# Side-chain replacements in a nanobody designed against the HigA antitoxin

The target is a HigA family addiction module antitoxin from Asticcacaulis currens, or possibly one domain of it. The site combines helical segments with adjoining loops and presents hydrophobic side chains among polar groups and exposed backbone. The binder is a nanobody of 122 residues, numbered sequentially along the chain rather than by an antibody scheme. All structures and binding effects described here are computed, and none is measured.

Target sequence: MERDSAPPIAIAIPGEILLEEFLKPMNIAVEALADQIGHDQCLIDGFIKGQHRLEPDVLISIDRALGLSDGYWSNVQAQHDNHMAKTRSE

Starting nanobody sequence: QVQLAESGGGLVQAGGSLRLSCAASGRTPKFFAEGWFRQAPGKERDFVAGIFYDGEKPYYADSVKGRFTITRDNYKNTLYLQMDSLKPEDTAVYYCKGTEGDFEHFPFDIVWGQGTLVTVSS

Backbone model:
């Protein structure tokens, strides 16, 4: 499948990846994720919408809730930040 | 490749109980979440219950809260659905679902089981 070969992670907004690839396929409501990690739903909503970044401790809690290696979401956020910095300087 | 196989379906009277199992086999990476879905005759496939990997905290569709319990045995790599106080409207083919991938290439692969039929008679 052609879409399996694309490396879209650096271009996509990190919160969109969370919503579209993790939450929606397993029917996880944002409220359920927020409750699982002990944080405010509004904070997670803003991240999904690309309105702000998340702090490392929040990102690690999402890593762990989803069974991902520590640092997964920090890496996704950093790759997007680097992409945006390159785009902005051009 | 991960394969999922459901078992435990059958015919039961209203008010009865059944326990479904979903065994994962083949290459067995951890899913970030696993869940149960069901498809009643003439209806779309609907979400029933899911469970987060870490903390194993369950979440449920409103229609089954308080009656169904999802659990996971990480040692056996098996997902369970305990269904109590069954109603005729719970009649459906029940599927387990997982998502897997290298988490660097989208979209992730979706893995479905073949389904197990649950029939609840009045």
């Amino acid at each position: 499948m052609e879409r399996d070969s694309a490396p879209p992670i650096a271009i996509a907004i990190p919160g969109e990846i969370l919503l579209e690839e993790f939450l929606k396929p397993m029917n996880i409501a944002v409220e359920a994720l927020a409750d699982q990690i002990g944080h405010d739903q509004c904070l997670i909503d803003g991240f999904i919408k690309g309105q702000h970044r998340l702090e490392p401790d929040v990102l690690i809690s999402i890593d762990r809730a989803l069974g991902l290696s520590d640092g997964y979401w920090s890496n996704v956020q950093a790759q997007h930040d680097n992409h945006m910095a390159k785009t902005r300087s051009e | 490749q991960v394969q999922l196989a459901e078992s435990g379906g059958g015919l039961v009277q209203a008010g009865g109980s059944l326990r479904l199992s979903c065994a994962a086999s083949g290459r067995t990476p951890k899913f970030f979440a696993e869940g149960w879905f069901r498809q009643a005759p003439g209806k779309e496939r609907d979400f029933v219950a899911g469970i987060f990997y870490d903390g194993e905290k369950p979440y449920y569709a409103d229609s089954v809260k308080g009656r169904f319990t999802i659990t996971r045995d990480n040692y056996k790599n098996t997902l369970y659905l305990q269904m109590d106080s069954l109603k005729p409207e719970d009649t459906a083919v029940y599927y387990c679902k997982g998502t897997e991938g290298d988490f660097e290439h989208f979209p992730f692969d979706i893995v479905w089981g073949q389904g197990t039929l649950v029939t609840v008679s009045s």

At the outset, the nanobody's CDR1 loop lies against target Phe22, Met26 and Leu66. CDR2 covers target Ile28, Ala32, Leu33 and Gln36 and the stretch from Arg64 to Gly67, while CDR3 reaches target residues including Glu21, Pro25, Leu68 and Tyr72. Each variant is made from, and compared with, the best design so far. Replaced residues always belong to the binder.

## 1. Positions 52, 107 and 108

With tyrosine in place of Phe52, serine in place of Pro107 and leucine in place of Phe108, the nanobody is predicted to bind far more weakly. In the starting design, Phe52 in CDR2 rests on target Ile28, Ala32, Leu33 and Gln36. In CDR3, Phe108 lies against target Glu21 and Phe22, and Pro107 only grazes the target. The variant has no reliable pose. A hydroxyl on a largely nonpolar patch or the loss of an aromatic ring could be costly, but the effects cannot be separated.

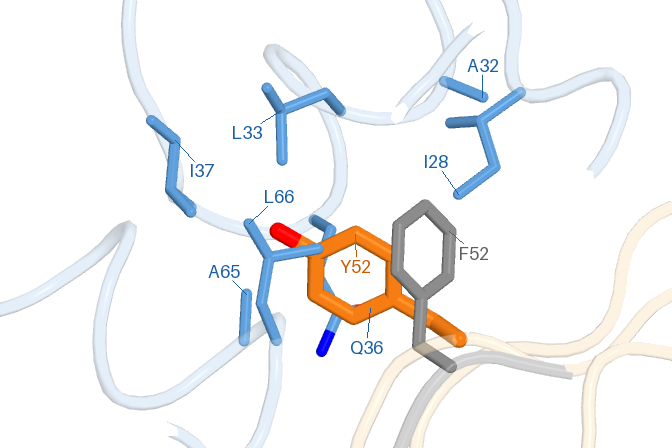
Tyrosine in place of Phe52 is overlaid on the earlier pose near target Ile28, Ala32, Leu33 and Gln36, with the old side chain gray, the new one orange and target residues blue. In every panel, a dashed line is a polar contact in that particular model; the text counts only contacts that most of the models share.

## 2. Position 52

Valine in place of Phe52 is predicted to impair binding greatly. The complex can no longer be modelled with confidence. Valine is hydrophobic but short, and probably cannot span the patch from target Ile28 to Gln36 as the phenyl ring does.

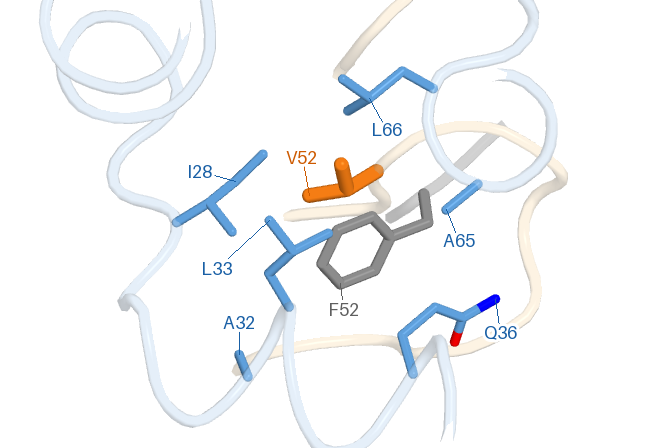
Valine in place of Phe52 is overlaid on the earlier pose beside target Ile28, Ala32, Leu33 and Gln36.

## 3. Position 33

Valine in place of Ala33 reduces predicted binding. The CDR1 alanine touches target Met26, whereas valine makes no consistent contact. Binder Glu34 now meets Met26, but binder Tyr59 loses its hydrogen bond to that residue's backbone. The branched side chain may be too bulky to preserve the original fit.

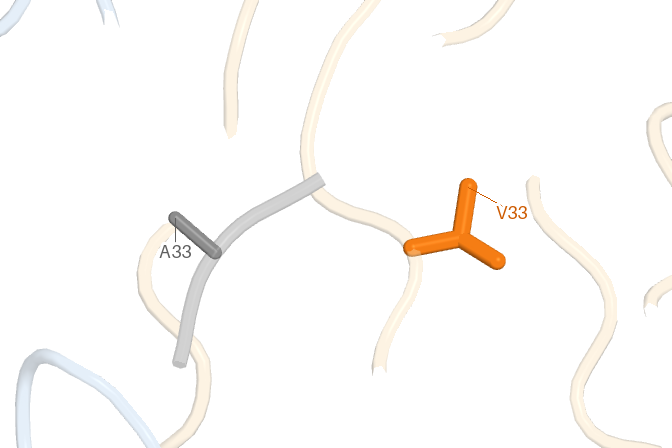
Valine in place of Ala33 is shown with the old binder overlaid on the new pose and no target residue close enough to draw.

## 4. Position 99

With leucine in place of Thr99, the nanobody is predicted to bind more tightly. The CDR3 threonine contacts only target Met26, while leucine reaches Pro25 as well. A longer, wholly nonpolar side chain plausibly suits these hydrophobic neighbors. Binder Tyr53 and Asp54 also gain backbone hydrogen bonds to target Ala65 and Arg64, respectively, although binder Phe32 leaves Met26. Leu99 is carried forward.

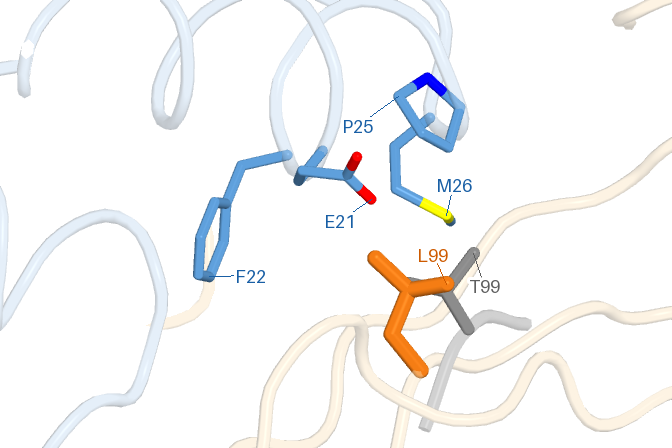
Leucine in place of Thr99 is shown with target Glu21, Phe22, Pro25 and Met26.

## 5. Position 32

Threonine in place of Phe32 gives lower predicted affinity. The CDR1 phenylalanine by now only brushes target Leu66, and threonine has no stable partner. Elsewhere, binder Asp54 loses its hold on target Arg64 and binder Phe106 leaves target Ile9, while binder Lys57 gains contacts. The cost may therefore come from a shift across the interface.

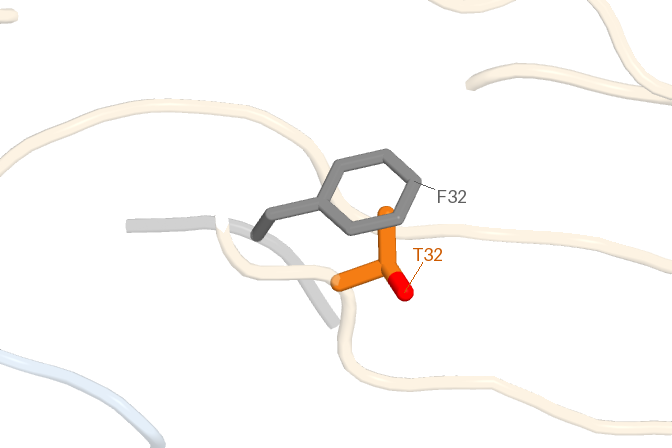
Threonine in place of Phe32 is shown with no target residue close enough to draw.

## 6. Position 57

Glycine in place of Lys57 is predicted to bind much worse. This CDR2 lysine donates a hydrogen bond to the backbone of target Asp35 and lies along target Gln36. Glycine has no side chain to do either and may also loosen the loop. No credible pose emerges.

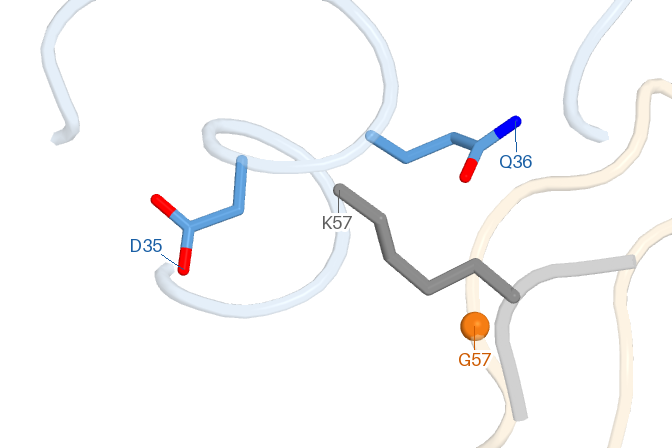
Glycine in place of Lys57 is overlaid on the earlier pose beside target Asp35 and Gln36.

## 7. Position 97

With tyrosine in place of Lys97, predicted binding is sharply reduced. The CDR3 lysine lies against target Met26 and hydrogen-bonds to the backbone of target Pro25, whereas the variant cannot be placed reliably. A rigid ring is probably a poor substitute for a flexible chain that offers both nonpolar surface and a terminal donor.

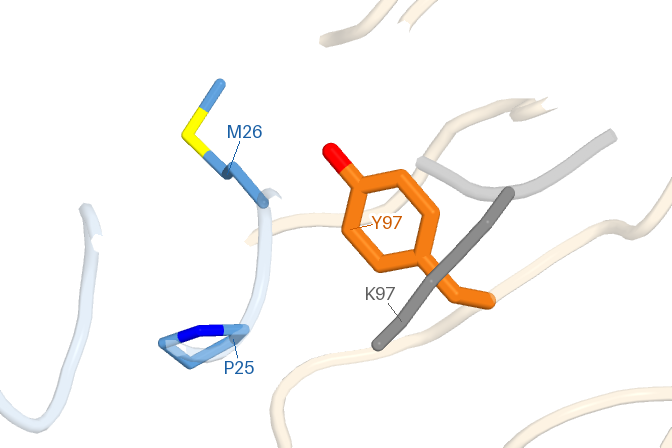
Tyrosine in place of Lys97 is shown with target Pro25 and Met26.

## 8. Positions 35, 52 and 99

Serine in place of Gly35, tyrosine in place of Phe52 and methionine in place of Leu99 together give far lower predicted affinity. Beforehand, Gly35 in CDR1 skims target Met26, Leu99 covers target Pro25 and Met26, and Phe52 extends across its patch to target Ala65. Afterward, the pose is uncertain. Tyr52 also appears in variant 1, which casts suspicion on its hydroxyl, but it is not tested alone.

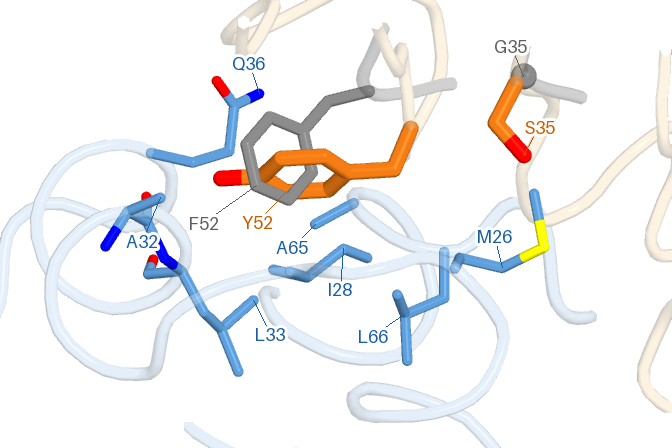
Tyrosine in place of Phe52 and serine in place of Gly35 are overlaid on the earlier pose near target Met26, Ile28, Leu33 and Gln36.

## 9. Positions 31, 54 and 59

The variant with tyrosine in place of Phe31, alanine in place of Asp54 and glutamate in place of Tyr59 is predicted to bind much more weakly. Position 31 in CDR1 loses a marginal contact with target Gly67. In CDR2, Ala54 lacks the backbone hydrogen bonds that Asp54 makes to target Gln36 and Arg64. Glu59 touches target Ala32 but gives up tyrosine's contact with Ile28 and its bond to the Met26 backbone. A carboxylate cannot donate to a backbone carbonyl, which may account for part of the loss.

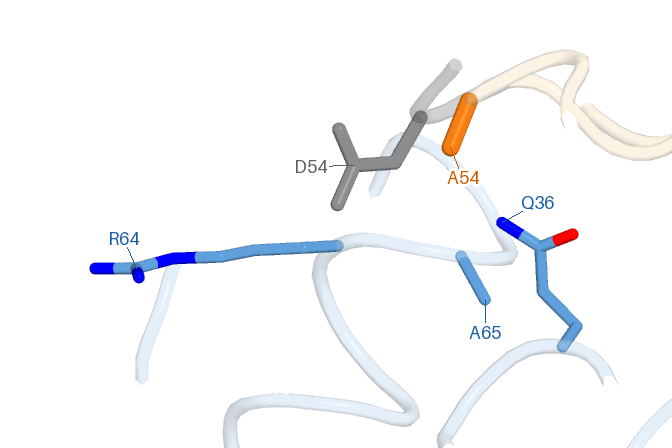
Alanine in place of Asp54 is shown with target Gln36, Arg64 and Ala65.

## 10. Positions 35, 57 and 97

Tyrosine in place of Gly35, leucine in place of Lys57 and threonine in place of Lys97 are predicted to impair binding severely. No dependable pose remains. The lysines that bond to the backbone at target Asp35 and Pro25 are both gone, and a large ring is added close to target Met26. Any of these changes could contribute.

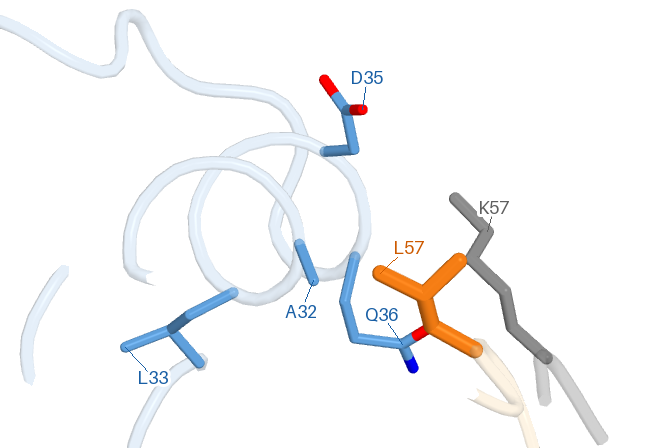
Leucine in place of Lys57 is overlaid on the earlier pose near target Ala32, Leu33, Asp35 and Gln36.

## 11. Positions 32, 54 and 106

With threonine in place of Phe32, arginine in place of Asp54 and glycine in place of Phe106, predicted binding is improved. Thr32 now sits against target Leu66. Arg54 has no lasting contact, and Gly106 in CDR3 abandons target Ile9, Ile17, Glu21 and Phe22. Binder Leu99 also leaves target Pro25.

In exchange, binder Lys30 hydrogen-bonds to the backbone of target Gly67, the backbone of binder Lys57 bonds to target Gln36, and binder Tyr59 reaches target Ala32. The nanobody may settle into a better overall fit. Since Thr32 alone is unfavorable in variant 5, its effect may depend on its companions, and no single replacement can be credited. All three are carried forward.

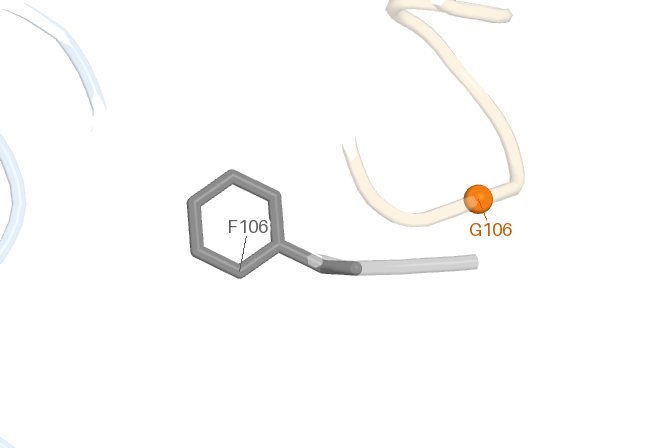
Glycine in place of Phe106 is shown with the old binder overlaid on the new pose and no target residue close enough to draw.

## 12. Position 107

Phenylalanine in place of Pro107 is predicted to bind worse. Neither residue contacts the target consistently. However, the bond from binder Lys30 to target Gly67 disappears, as does the contact of binder Tyr59 with target Ala32, suggesting an indirect effect through the shape of CDR3.

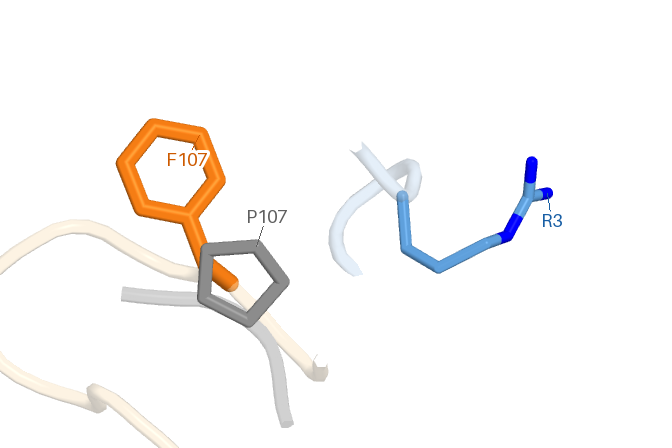
Phenylalanine in place of Pro107 is shown with target Arg3.

## 13. Positions 35, 56 and 104

Predicted affinity is lower with alanine in place of Gly35, arginine in place of Glu56 and glutamine in place of Glu104. Like glycine, Ala35 only skims target Met26. Arg56 in CDR2 loses the glutamate's hydrogen bond to target Gln36, and Gln104 in CDR3 loses a faint contact with target Ser69. The added positive charge near target Arg64 may be unfavorable, but the contacts do not single out a cause.

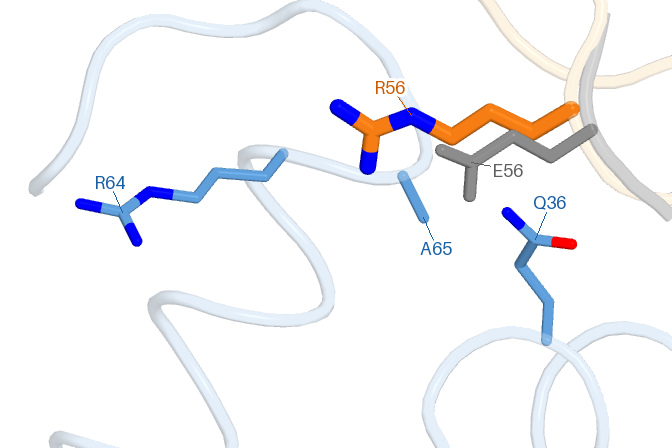
Arginine in place of Glu56 is shown with target Gln36, Arg64 and Ala65.

## 14. Position 56

Glycine in place of Glu56 is predicted to improve binding. The hydrogen bond to target Gln36 gives way to a glancing contact, so the contacts do not explain the gain. Glycine may let the CDR2 turn relax, and losing this bond is unlikely by itself to explain variant 13. Gly56 is carried forward.

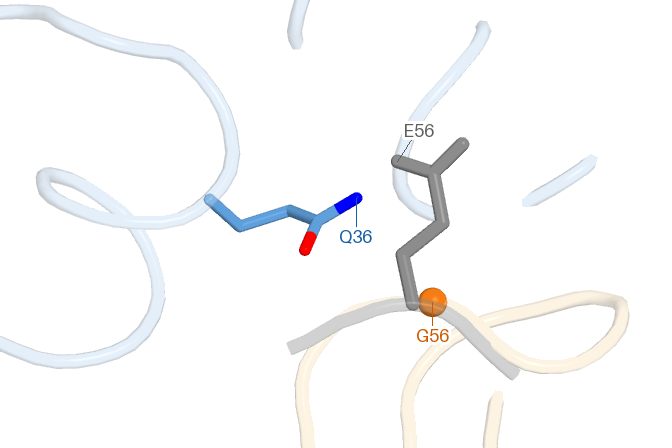
Glycine in place of Glu56 is shown with target Gln36.

## 15. Position 107

Phenylalanine in place of Pro107, now alongside Gly56, is predicted to bind better. Position 107 still has no regular partner, but the neighboring binder Phe108 gains contact with target Glu21. Only Gly56 distinguishes this variant from variant 12, so the effect appears to be indirect and dependent on context. Phe107 is carried forward.

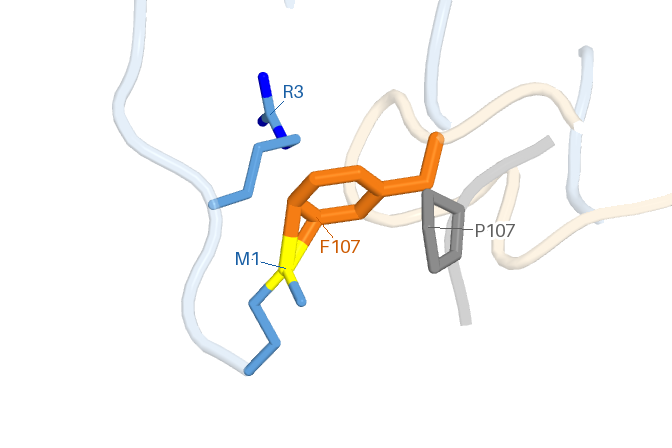
Phenylalanine in place of Pro107 is shown with target Met1 and Arg3.

## 16. Positions 30, 59 and 97

With glutamine in place of Lys30, glutamate in place of Tyr59 and phenylalanine in place of Lys97, predicted binding is greatly reduced. The original side chains hydrogen-bond to the target backbone at Gly67, Met26 and Pro25, respectively, and these bonds all vanish. Phe97 still touches Met26, but Gln30 and Glu59 lose steady contact and the nanobody adopts a different pose. The bonds probably help to fix its orientation.

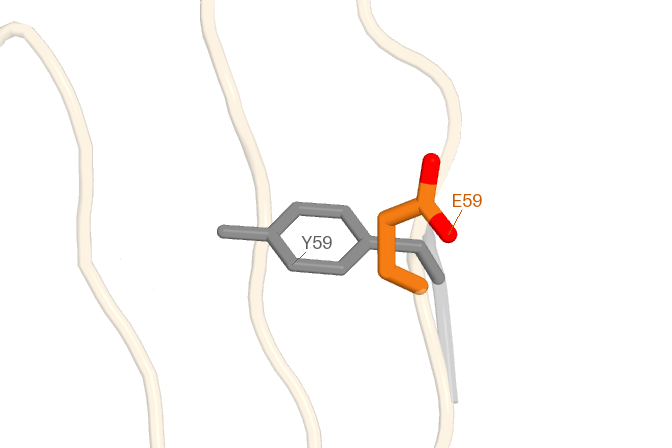
Glutamate in place of Tyr59 is shown with the old binder overlaid on the new pose and no target residue close enough to draw.

## 17. Positions 35, 52 and 103

Asparagine in place of Gly35, leucine in place of Phe52 and methionine in place of Phe103 are predicted to weaken binding drastically. Before the change, Phe52 spans its patch as far as target Leu66, and Phe103 in CDR3 lies against target Phe22, Leu68 and Tyr72. The variant has no trustworthy pose. Aliphatic chains may cover these surfaces less well than rings, and asparagine may crowd target Met26.

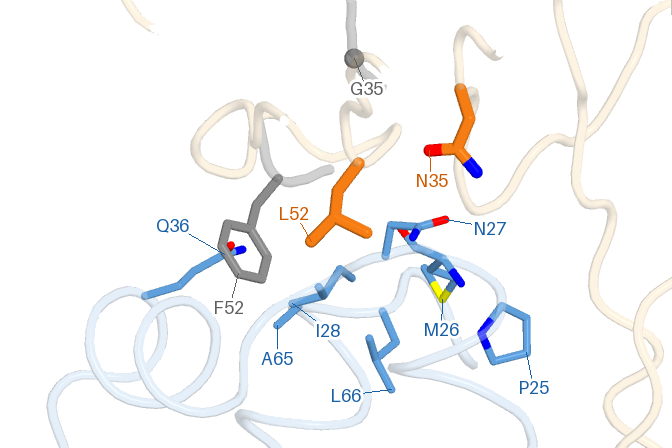
Leucine in place of Phe52 and asparagine in place of Gly35 are shown with nearby target residues, including Met26, Ile28, Gln36 and Leu66.

## The resulting design and what the target favors

The best design overall is variant 15, which carries Thr32, Arg54, Gly56, Leu99, Gly106 and Phe107. It has a confidently modelled interface and is predicted to bind far more tightly than the starting nanobody.

Final nanobody sequence: QVQLAESGGGLVQAGGSLRLSCAASGRTPKFTAEGWFRQAPGKERDFVAGIFYRGGKPYYADSVKGRFTITRDNYKNTLYLQMDSLKPEDTAVYYCKGLEGDFEHGFFDIVWGQGTLVTVSS

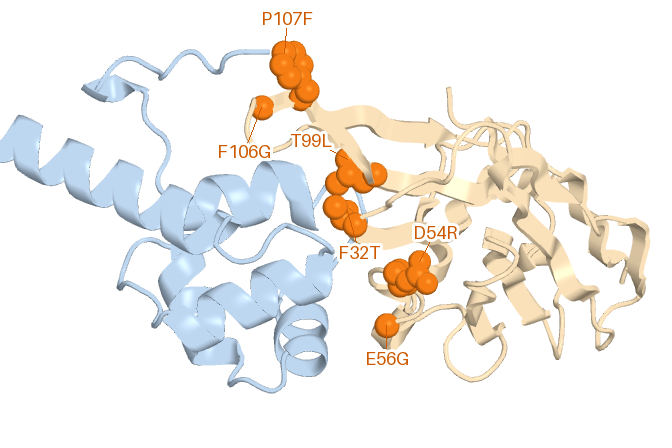
The final complex is shown with the target pale blue, the binder pale orange and the side chains that differ from the start as orange spheres.

The predictions favor hydrophobic coverage of the center of the site. Binder position 52 calls for phenylalanine over target Ile28, Ala32, Leu33, Gln36, Ala65 and Leu66, and position 99 prefers leucine to threonine beside target Phe22 and Met26. Binder Phe103 and Phe108 add aromatic contact around target Phe22, though neither is tested alone.

Around this core, the predictions favor long hydrogen-bond donors that reach the target backbone. The clearest cases are binder Lys97 at target Pro25 and binder Lys57 at target Asp35, where the final model also shows a salt bridge. Binder Tyr59 at target Met26 and binder Lys30 at target Gly67 fit the same pattern, on evidence from combined replacements only.

The predictions argue against shrinking Phe52, removing these donors or enlarging Ala33 near target Met26. Binder Gly35 is also best left small, although it is only ever changed alongside other residues. Glycine is favored at position 56, while replacements at 32 and 107 depend on the surrounding sequence and need to be judged afresh in each design.